# Designing a minibinder for a bacterial cupin domain

The target is a cupin domain-containing protein from bacteria.

Target sequence: MSQKLFSKSLMIAAAVLANAASAQHCDHGGHDMVTQINGHVPPGKVASLVDVTVMLDTILPDGNRMLVTKGTRRAGTRVGIHIHEYGGHTCVMSGSITDFVEGHDPGLFPADSCYYMPANTPMTAANLGTQDAVLIDTFVLPPDAEPITIIETCATE

Starting binder sequence: MERDRKKDVIFVAWIIFSQHSDYFEGSDAKDKFYDALMRFIKAIENGDDDDEKLKKLFDEFVYYFGKFLLLLAKNPWF

The predicted pose of the binder on its target:
Amino acid sequence: MSQKLFSKSLMIAAAVLANAASAQHCDHGGHDMVTQINGHVPPGKVASLVDVTVMLDTILPDGNRMLVTKGTRRAGTRVGIHIHEYGGHTCVMSGSITDFVEGHDPGLFPADSCYYMPANTPMTAANLGTQDAVLIDTFVLPPDAEPITIIETCATE
Amino acid sequence: MERDRKKDVIFVAWIIFSQHSDYFEGSDAKDKFYDALMRFIKAIENGDDDDEKLKKLFDEFVYYFGKFLLLLAKNPWF
Repeated sequence: MSQKLFSKSLMIAAAVLANAASAQHCDHGGHDMVTQINGHVPPGKVASLVDVTVMLDTILPDGNRMLVTKGTRRAGTRVGIHIHEYGGHTCVMSGSITDFVEGHDPGLFPADSCYYMPANTPMTAANLGTQDAVLIDTFVLPPDAEPITIIETCATE
Repeated sequence: MERDRKKDVIFVAWIIFSQHSDYFEGSDAKDKFYDALMRFIKAIENGDDDDEKLKKLFDEFVYYFGKFLLLLAKNPWF
């Protein structure tokens, strides 16, 4: 009983801490809800894209930044669960990708198809096939914004 | 920018346009994006090697591509 009362007081303090730093999505034990999409741990081993190339990075006449990058997702891997604050698109140039988006059914995207990465929505993309997938990502961003914010990895650094 | 990289960007733009071609009929942003995309594709297909012209066409395409992507971001599941 007394620990529940202390937990309520700590919850107020935890809410303040959750607002204070970019690491708020992760508990120190790595047990928070950012490890799941639609209540399930997504398939695939977490790994970064390889062979990443910036195809285009320019400021448009309206002041927005256009960023286009190409990269390879190795078979059996996925990106960490993340958010695109401003959205984006991924196009599959070869191989295939399965996307996992909070509130939506998984989608399978073969070569020569694109999927939308909705703004501020937890998601990941997994290569569940047997060959590497070549991807092109396209973003329109405010000039100082990051295209991606990883929320699965705890920022204990 | 390498000509092969421009072709990849153009191909991506074509796929994105085609997947949304049934939406935003009569949209100024869609029409201008399509026109800019086709002008650059035509220049490449015709073997145009005037770098200043190609840069101008590509820059116009990138601008209208960006505006179309902003339209899509406002309507995420069309």

All structures and binding effects described here are computed, and none has been measured.

## Helix 1 and the target's strands

Q: What does V12A/Y34G do to the starting binder, our first template?

A: Predicted binding is weaker. The binder's Val12, on helix 1, packs against target Cys91 and Ile136. Alanine still reaches both but offers less nonpolar surface, and binder Val62 loses target Met66. Position 34 has no stable target contact either way, though glycine could loosen helix 2. Either mutation may be responsible.

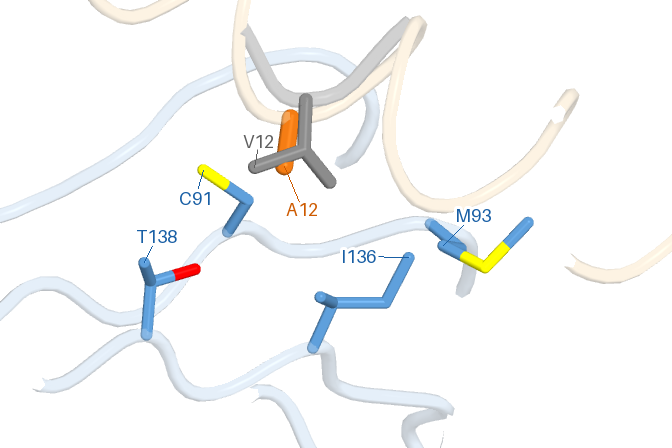
V12A beside target Cys91, Met93, Ile136 and Thr138, with the old side chain gray, the new one orange and the target's residues blue. Each close-up shows one of several predicted models, with close polar atoms joined by dashes; a bond that most other predictions lack is treated as absent in the text.

Q: How does V12Y/I15N, with both mutations on helix 1, compare?

A: The modelled interface deteriorates sharply, and the binder cannot be placed reliably. In the template, binder Ile15 lies across target Asp112, Ser113 and Cys114. Asparagine would make that contact polar, while tyrosine may be too bulky for Val12's place, but without a trustworthy pose these are guesses.

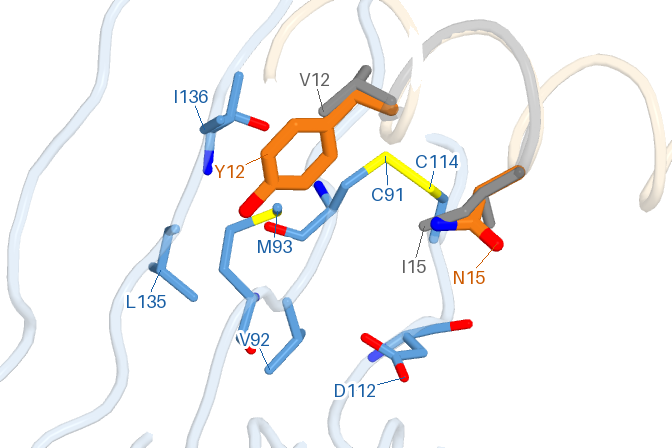
V12Y/I15N laid onto the template's pose, near target Cys91, Met93, Asp112, Cys114 and Ile136.

## The paired faces of helices 1 and 3

Q: What comes of V9F/G66A, which enlarges a side chain on each of helices 1 and 3?

A: The binder is predicted to bind more tightly, and this variant becomes the template. Its Val9 only grazed target Met55 and Val68, whereas Phe9 packs against both and against Leu56. Binder Ala66 rests on target Val140, which glycine hardly reached, and alanine also suits a helix better.

Elsewhere, binder Val12 gains target Met93, binder Phe58 gains target Leu56, and binder Leu69 trades target Met66 for His89, while binder Asp8 loses target Met55. Filling loose hydrophobic space is a plausible explanation, though the credit belongs to the pair.

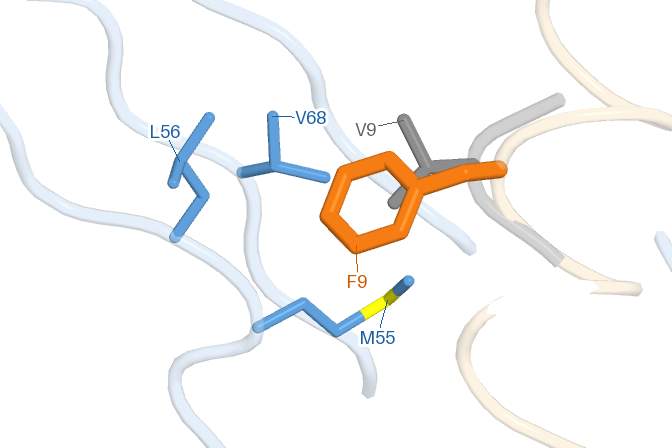
V9F with target Met55, Leu56 and Val68.

Q: And I15V/Y63L, on the same two helices?

A: By the model, this variant is much less likely to bind. Binder position 63 leaves target Pro61 and Asp62 and turns up against Asp112 and Cys114, where binder Ile15 used to lie. Val15 has no lasting contact. Such a move suggests that the whole binder has shifted, so it says little about either side chain's local fit.

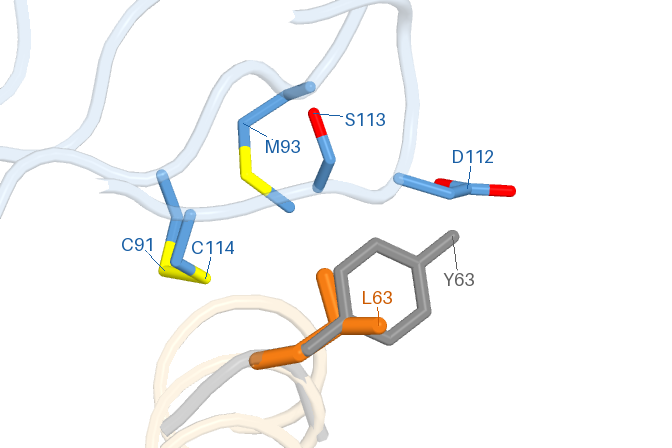
Y63L near target Cys91, Met93, Asp112 and Cys114, with the old binder laid onto the new pose.

Q: What happens with F9Y/I15Y, which puts two tyrosines on helix 1?

A: The pair is predicted to be severely damaging, and no dependable pose emerges. Tyrosine at binder position 9 would bring a hydroxyl to the nonpolar patch of target Met55, Leu56 and Val68. At position 15, its ring might crowd the target strand around Ser113. Neither idea can be confirmed here.

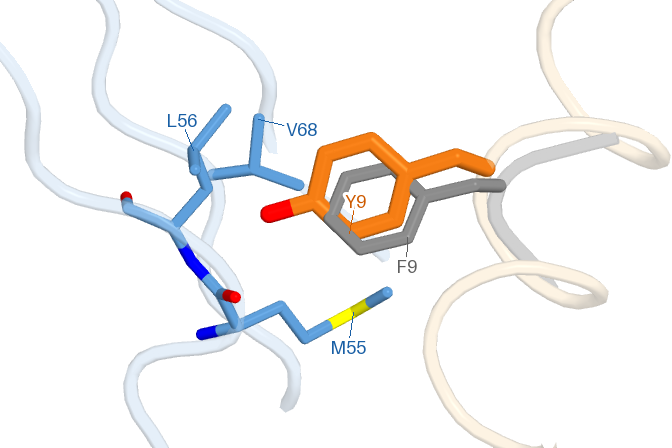
F9Y laid onto the template's pose, beside target Met55, Leu56 and Val68.

Q: What about V12A/W77K, pairing helix 1 with the binder's tail loop?

A: Predicted binding is far weaker. Binder Ala12 keeps target Cys91 and Ile136 but loses Met93. Lys77 gives up the tryptophan's packing on target His104, Tyr116 and Pro118, although binder Phe78 takes over His104 and Pro118. Binder Asp8, Phe9 and Phe58 also shed contacts. With the tail partly compensated, the smaller residue at 12 is the likelier cause.

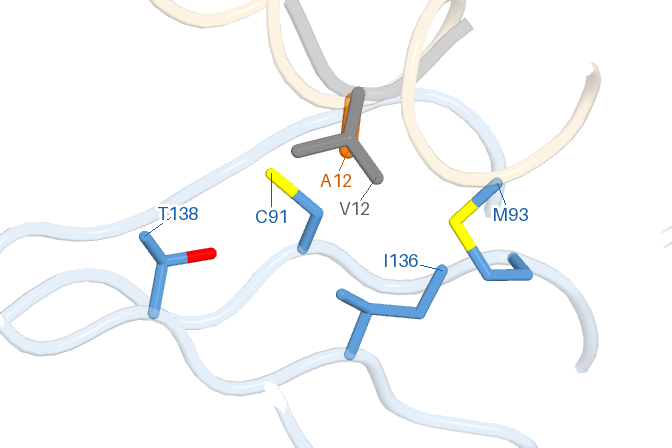
V12A among target Cys91, Met93, Ile136 and Thr138.

Q: How does the binder respond to F9H/A66V?

A: The modelled interface deteriorates markedly. Binder His9 touches the same target residues as phenylalanine, but is more polar. Binder Val66 adds target Leu60 and Met66 to Val140, while binder Val12, Tyr63 and Leu69 lose target Met93, Asp62 and His89, respectively. Histidine may suit the greasy patch poorly, or the branched valine may push helix 3 out of position.

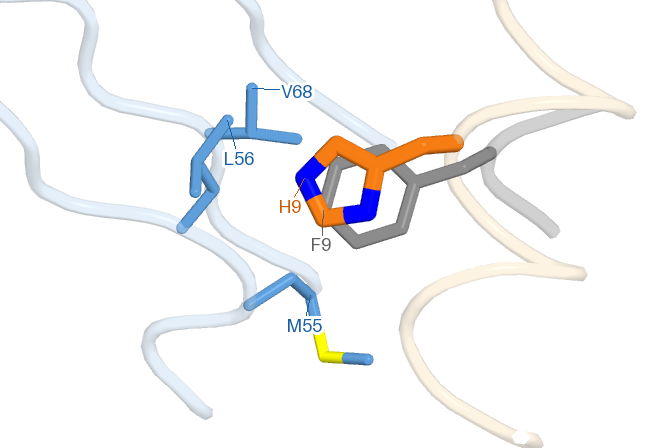
F9H against target Met55, Leu56 and Val68.

## Around target Cys91 and Ile136

Q: What is the effect of F9W/V12L, two larger hydrophobic residues on helix 1?

A: This variant is predicted to bind much more weakly. Binder Trp9 keeps the phenylalanine's partners, and Leu12 keeps target Cys91 and Ile136 while losing Met93. Binder Asp8 gains packing on target Lys70. These small differences hardly explain so large a drop, though the extra bulk may keep the helix from seating closely.

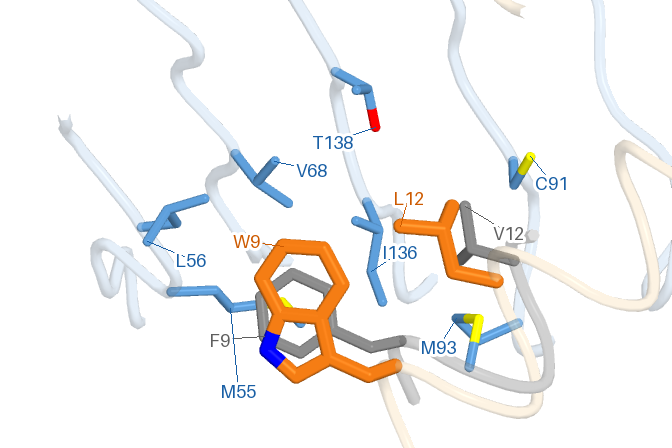
F9W/V12L with target Met55, Leu56, Val68, Cys91, Met93 and Ile136.

Q: Where does V12Q/I16V, a turn apart on helix 1, leave the design?

A: It is far less likely to bind, by the model, which finds no convincing pose. Glutamine would put a polar amide where binder Val12 meets target Cys91, Met93 and Ile136. Valine would shorten binder Ile16, which packs on target His89, Cys91 and Cys114. Both could undermine the same central patch.

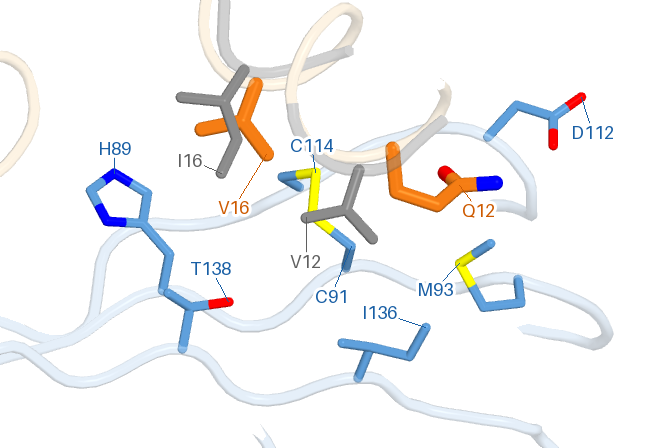
V12Q/I16V laid onto the template's pose, near target His89, Cys91, Met93, Cys114 and Ile136.

Q: How does V12F/I15V fare?

A: The combination is predicted to be highly damaging. Binder Phe12 retains target Cys91 and Ile136 and swaps Met93 for Val68, while binder Val15 keeps all of isoleucine's partners. The contacts offer little explanation. Still, every trial replacing Val12 has fared poorly, which suggests a site fitted to valine, although each carried a second mutation.

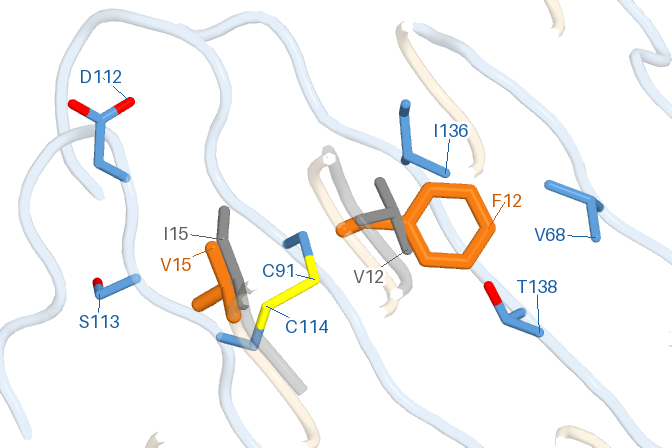
V12F/I15V with target Val68, Cys91, Asp112, Cys114 and Ile136.

## The rim and the loops

Q: What follows from Y63D/W77K, placing charges on helix 3 and the tail?

A: Both are predicted to be tolerated, with little net change, and the template stays. Binder Asp63 keeps target Pro61 but loses Asp62. Lys77 only brushes target Tyr116, and binder Phe78 again steps in at target His104 and Pro118. This backup may make the tryptophan dispensable, and it strengthens the suspicion that V12A drove the loss with V12A/W77K.

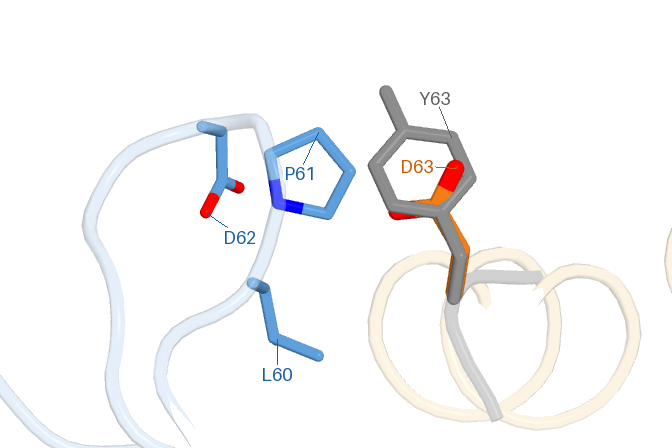
Y63D beside target Leu60, Pro61 and Asp62.

Q: What does R5L/F58E do, early in helices 1 and 3?

A: Predicted binding is about the same, so neither is kept. Binder Leu5 packs on target Met55 without arginine's hydrogen bond to its backbone, and binder Glu58 loses the phenylalanine's contact with target Leu56. Binder Met1 picks up Leu56 and Phe9 gains target Met66, perhaps offsetting those losses.

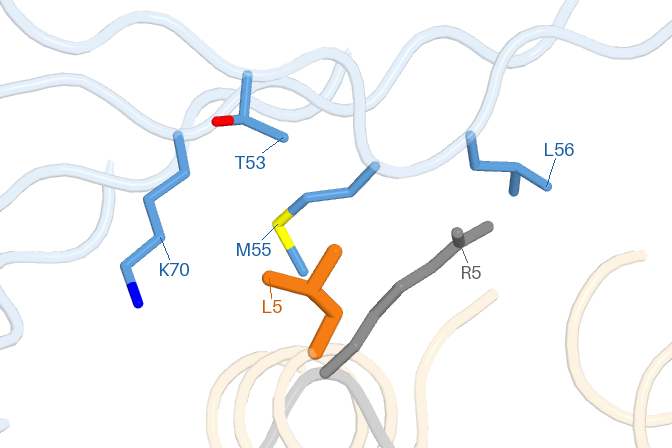
R5L near target Thr53, Met55, Leu56 and Lys70.

Q: And R5D/A73R, which removes an arginine from helix 1 and adds one to helix 3?

A: The modelled interface improves, and this becomes the template. Binder Ala73 scarcely reached target Tyr116. Arg73 packs on target Tyr86 and hydrogen-bonds to the backbones of Tyr86 and Val140, a job suited to its long side chain and donor-rich tip.

Binder Asp5 still touches target Met55, without the hydrogen bond. Binder Asp8 gains target Met93, and Phe9 trades target Met55 for Met66. Arg73 looks the likelier source of the gain, but it was not tried alone.

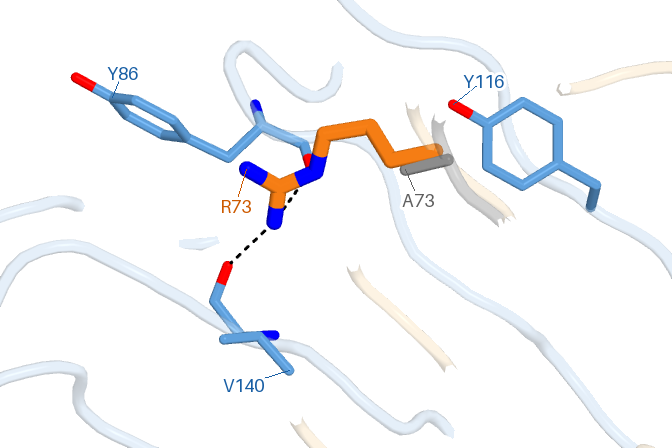
A73R with target Tyr86, Tyr116 and Val140.

Q: What happens with D22P/F78Y, both in binder loops?

A: The model rates this variant about as likely to bind as the template, which stays. Neither position makes a stable target contact before or after, which probably explains the indifference.

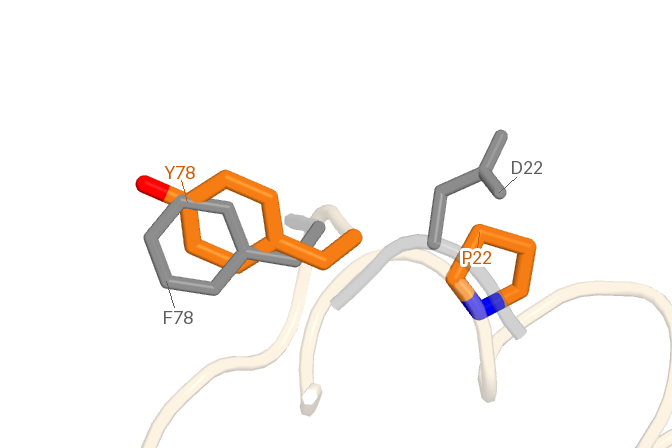
D22P/F78Y, with no target residue close enough to be drawn.

## Near target His89 and Cys114

Q: How does I16T/K67A, on helices 1 and 3, turn out?

A: The binder is predicted to bind more weakly. Its Thr16 hydrogen-bonds to target His89 but loses isoleucine's packing on Cys91 and Cys114. Ala67 removes the salt bridge from binder Lys67 to target Asp62, and binder Leu72 loses target His89. The new hydrogen bond and some added packing along helix 3 apparently fail to compensate, though the two mutations cannot be separated.

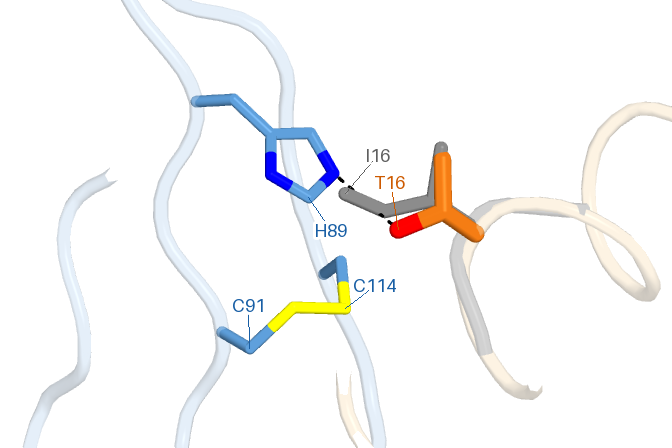
I16T with target His89, Cys91 and Cys114.

Q: What about I15V/F78Y, on helix 1 and the tail?

A: The modelled interface is essentially no better or worse, and the template is retained. Binder Val15 holds target Ser113 and Cys114 but loses Asp112, binder Val12 loses target Met93, and Tyr78 stays off the target. Valine seems adequate at 15, so the earlier drops involving I15V may reflect its partner mutations or the older template.

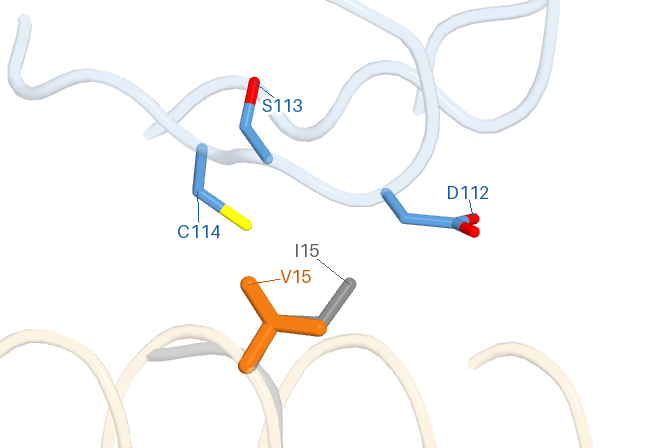
I15V beside target Asp112, Ser113 and Cys114.

Q: What does I15V/L72I do, on helices 1 and 3?

A: The pair is predicted to be tolerated, with no clear advantage, and is not kept. Binder Val15 again loses target Asp112, while binder Ile72 keeps target His89 and adds Tyr116. Binder His20 gains a hydrogen bond to target His89 and Phe65 gains target Thr138, but binder Leu69 loses His89 and Val12 loses Met93. These exchanges appear to balance.

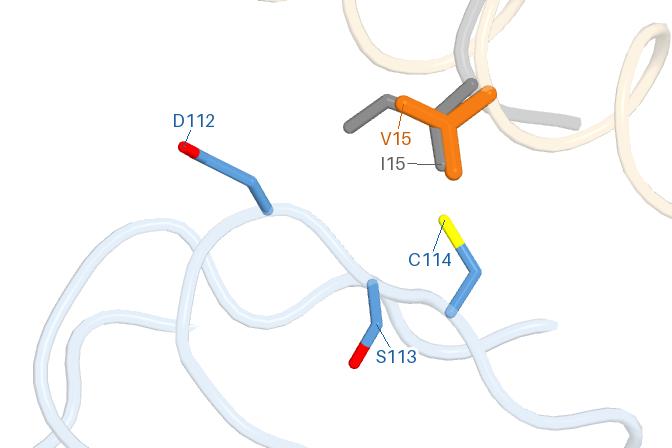
I15V from the I15V/L72I variant, with target Asp112, Ser113 and Cys114.

## What this target wants

The best design carries R5D/V9F/G66A/A73R. It is predicted to bind more tightly than the starting binder, with a confidently modelled interface.

Final binder sequence: MERDDKKDFIFVAWIIFSQHSDYFEGSDAKDKFYDALMRFIKAIENGDDDDEKLKKLFDEFVYYFAKFLLLLRKNPWF

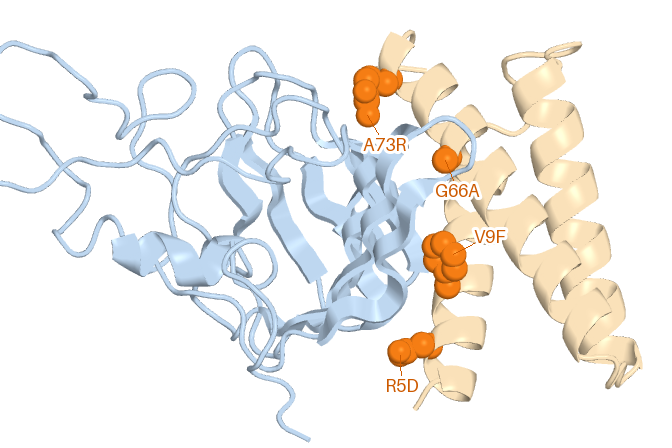
The final complex, with the target pale blue, the binder pale orange and the side chains that differ from the start as orange spheres.

On helix 1, the predictions favor closely fitted hydrophobic residues: Phe9 on target Leu56, Met66 and Val68; Val12 on target Cys91, Met93 and Ile136; and Ile16 on target His89, Cys91 and Cys114. Position 15 takes isoleucine or, in the final template, valine. Binder Asp8 forms a salt bridge with target Lys70, and Gln19 hydrogen-bonds to the backbone of target Cys114, though neither was varied.

On helix 3, they favor a small Ala66 against target Val140, amid the nonpolar packing of binder Val62, Phe65, Leu69 and Leu70. At the rim, they favor Lys67 facing target Asp62 and Arg73 reaching the target backbone. Binder positions 5, 22, 58, 72, 77 and 78 look more forgiving, as does 63 with aspartate.

Because mutations came in pairs, the warnings are inferences. The predictions argue against replacing binder Val12, using a larger or more polar ring at 9, putting asparagine or tyrosine at 15, shortening Ile16, or enlarging Ala66.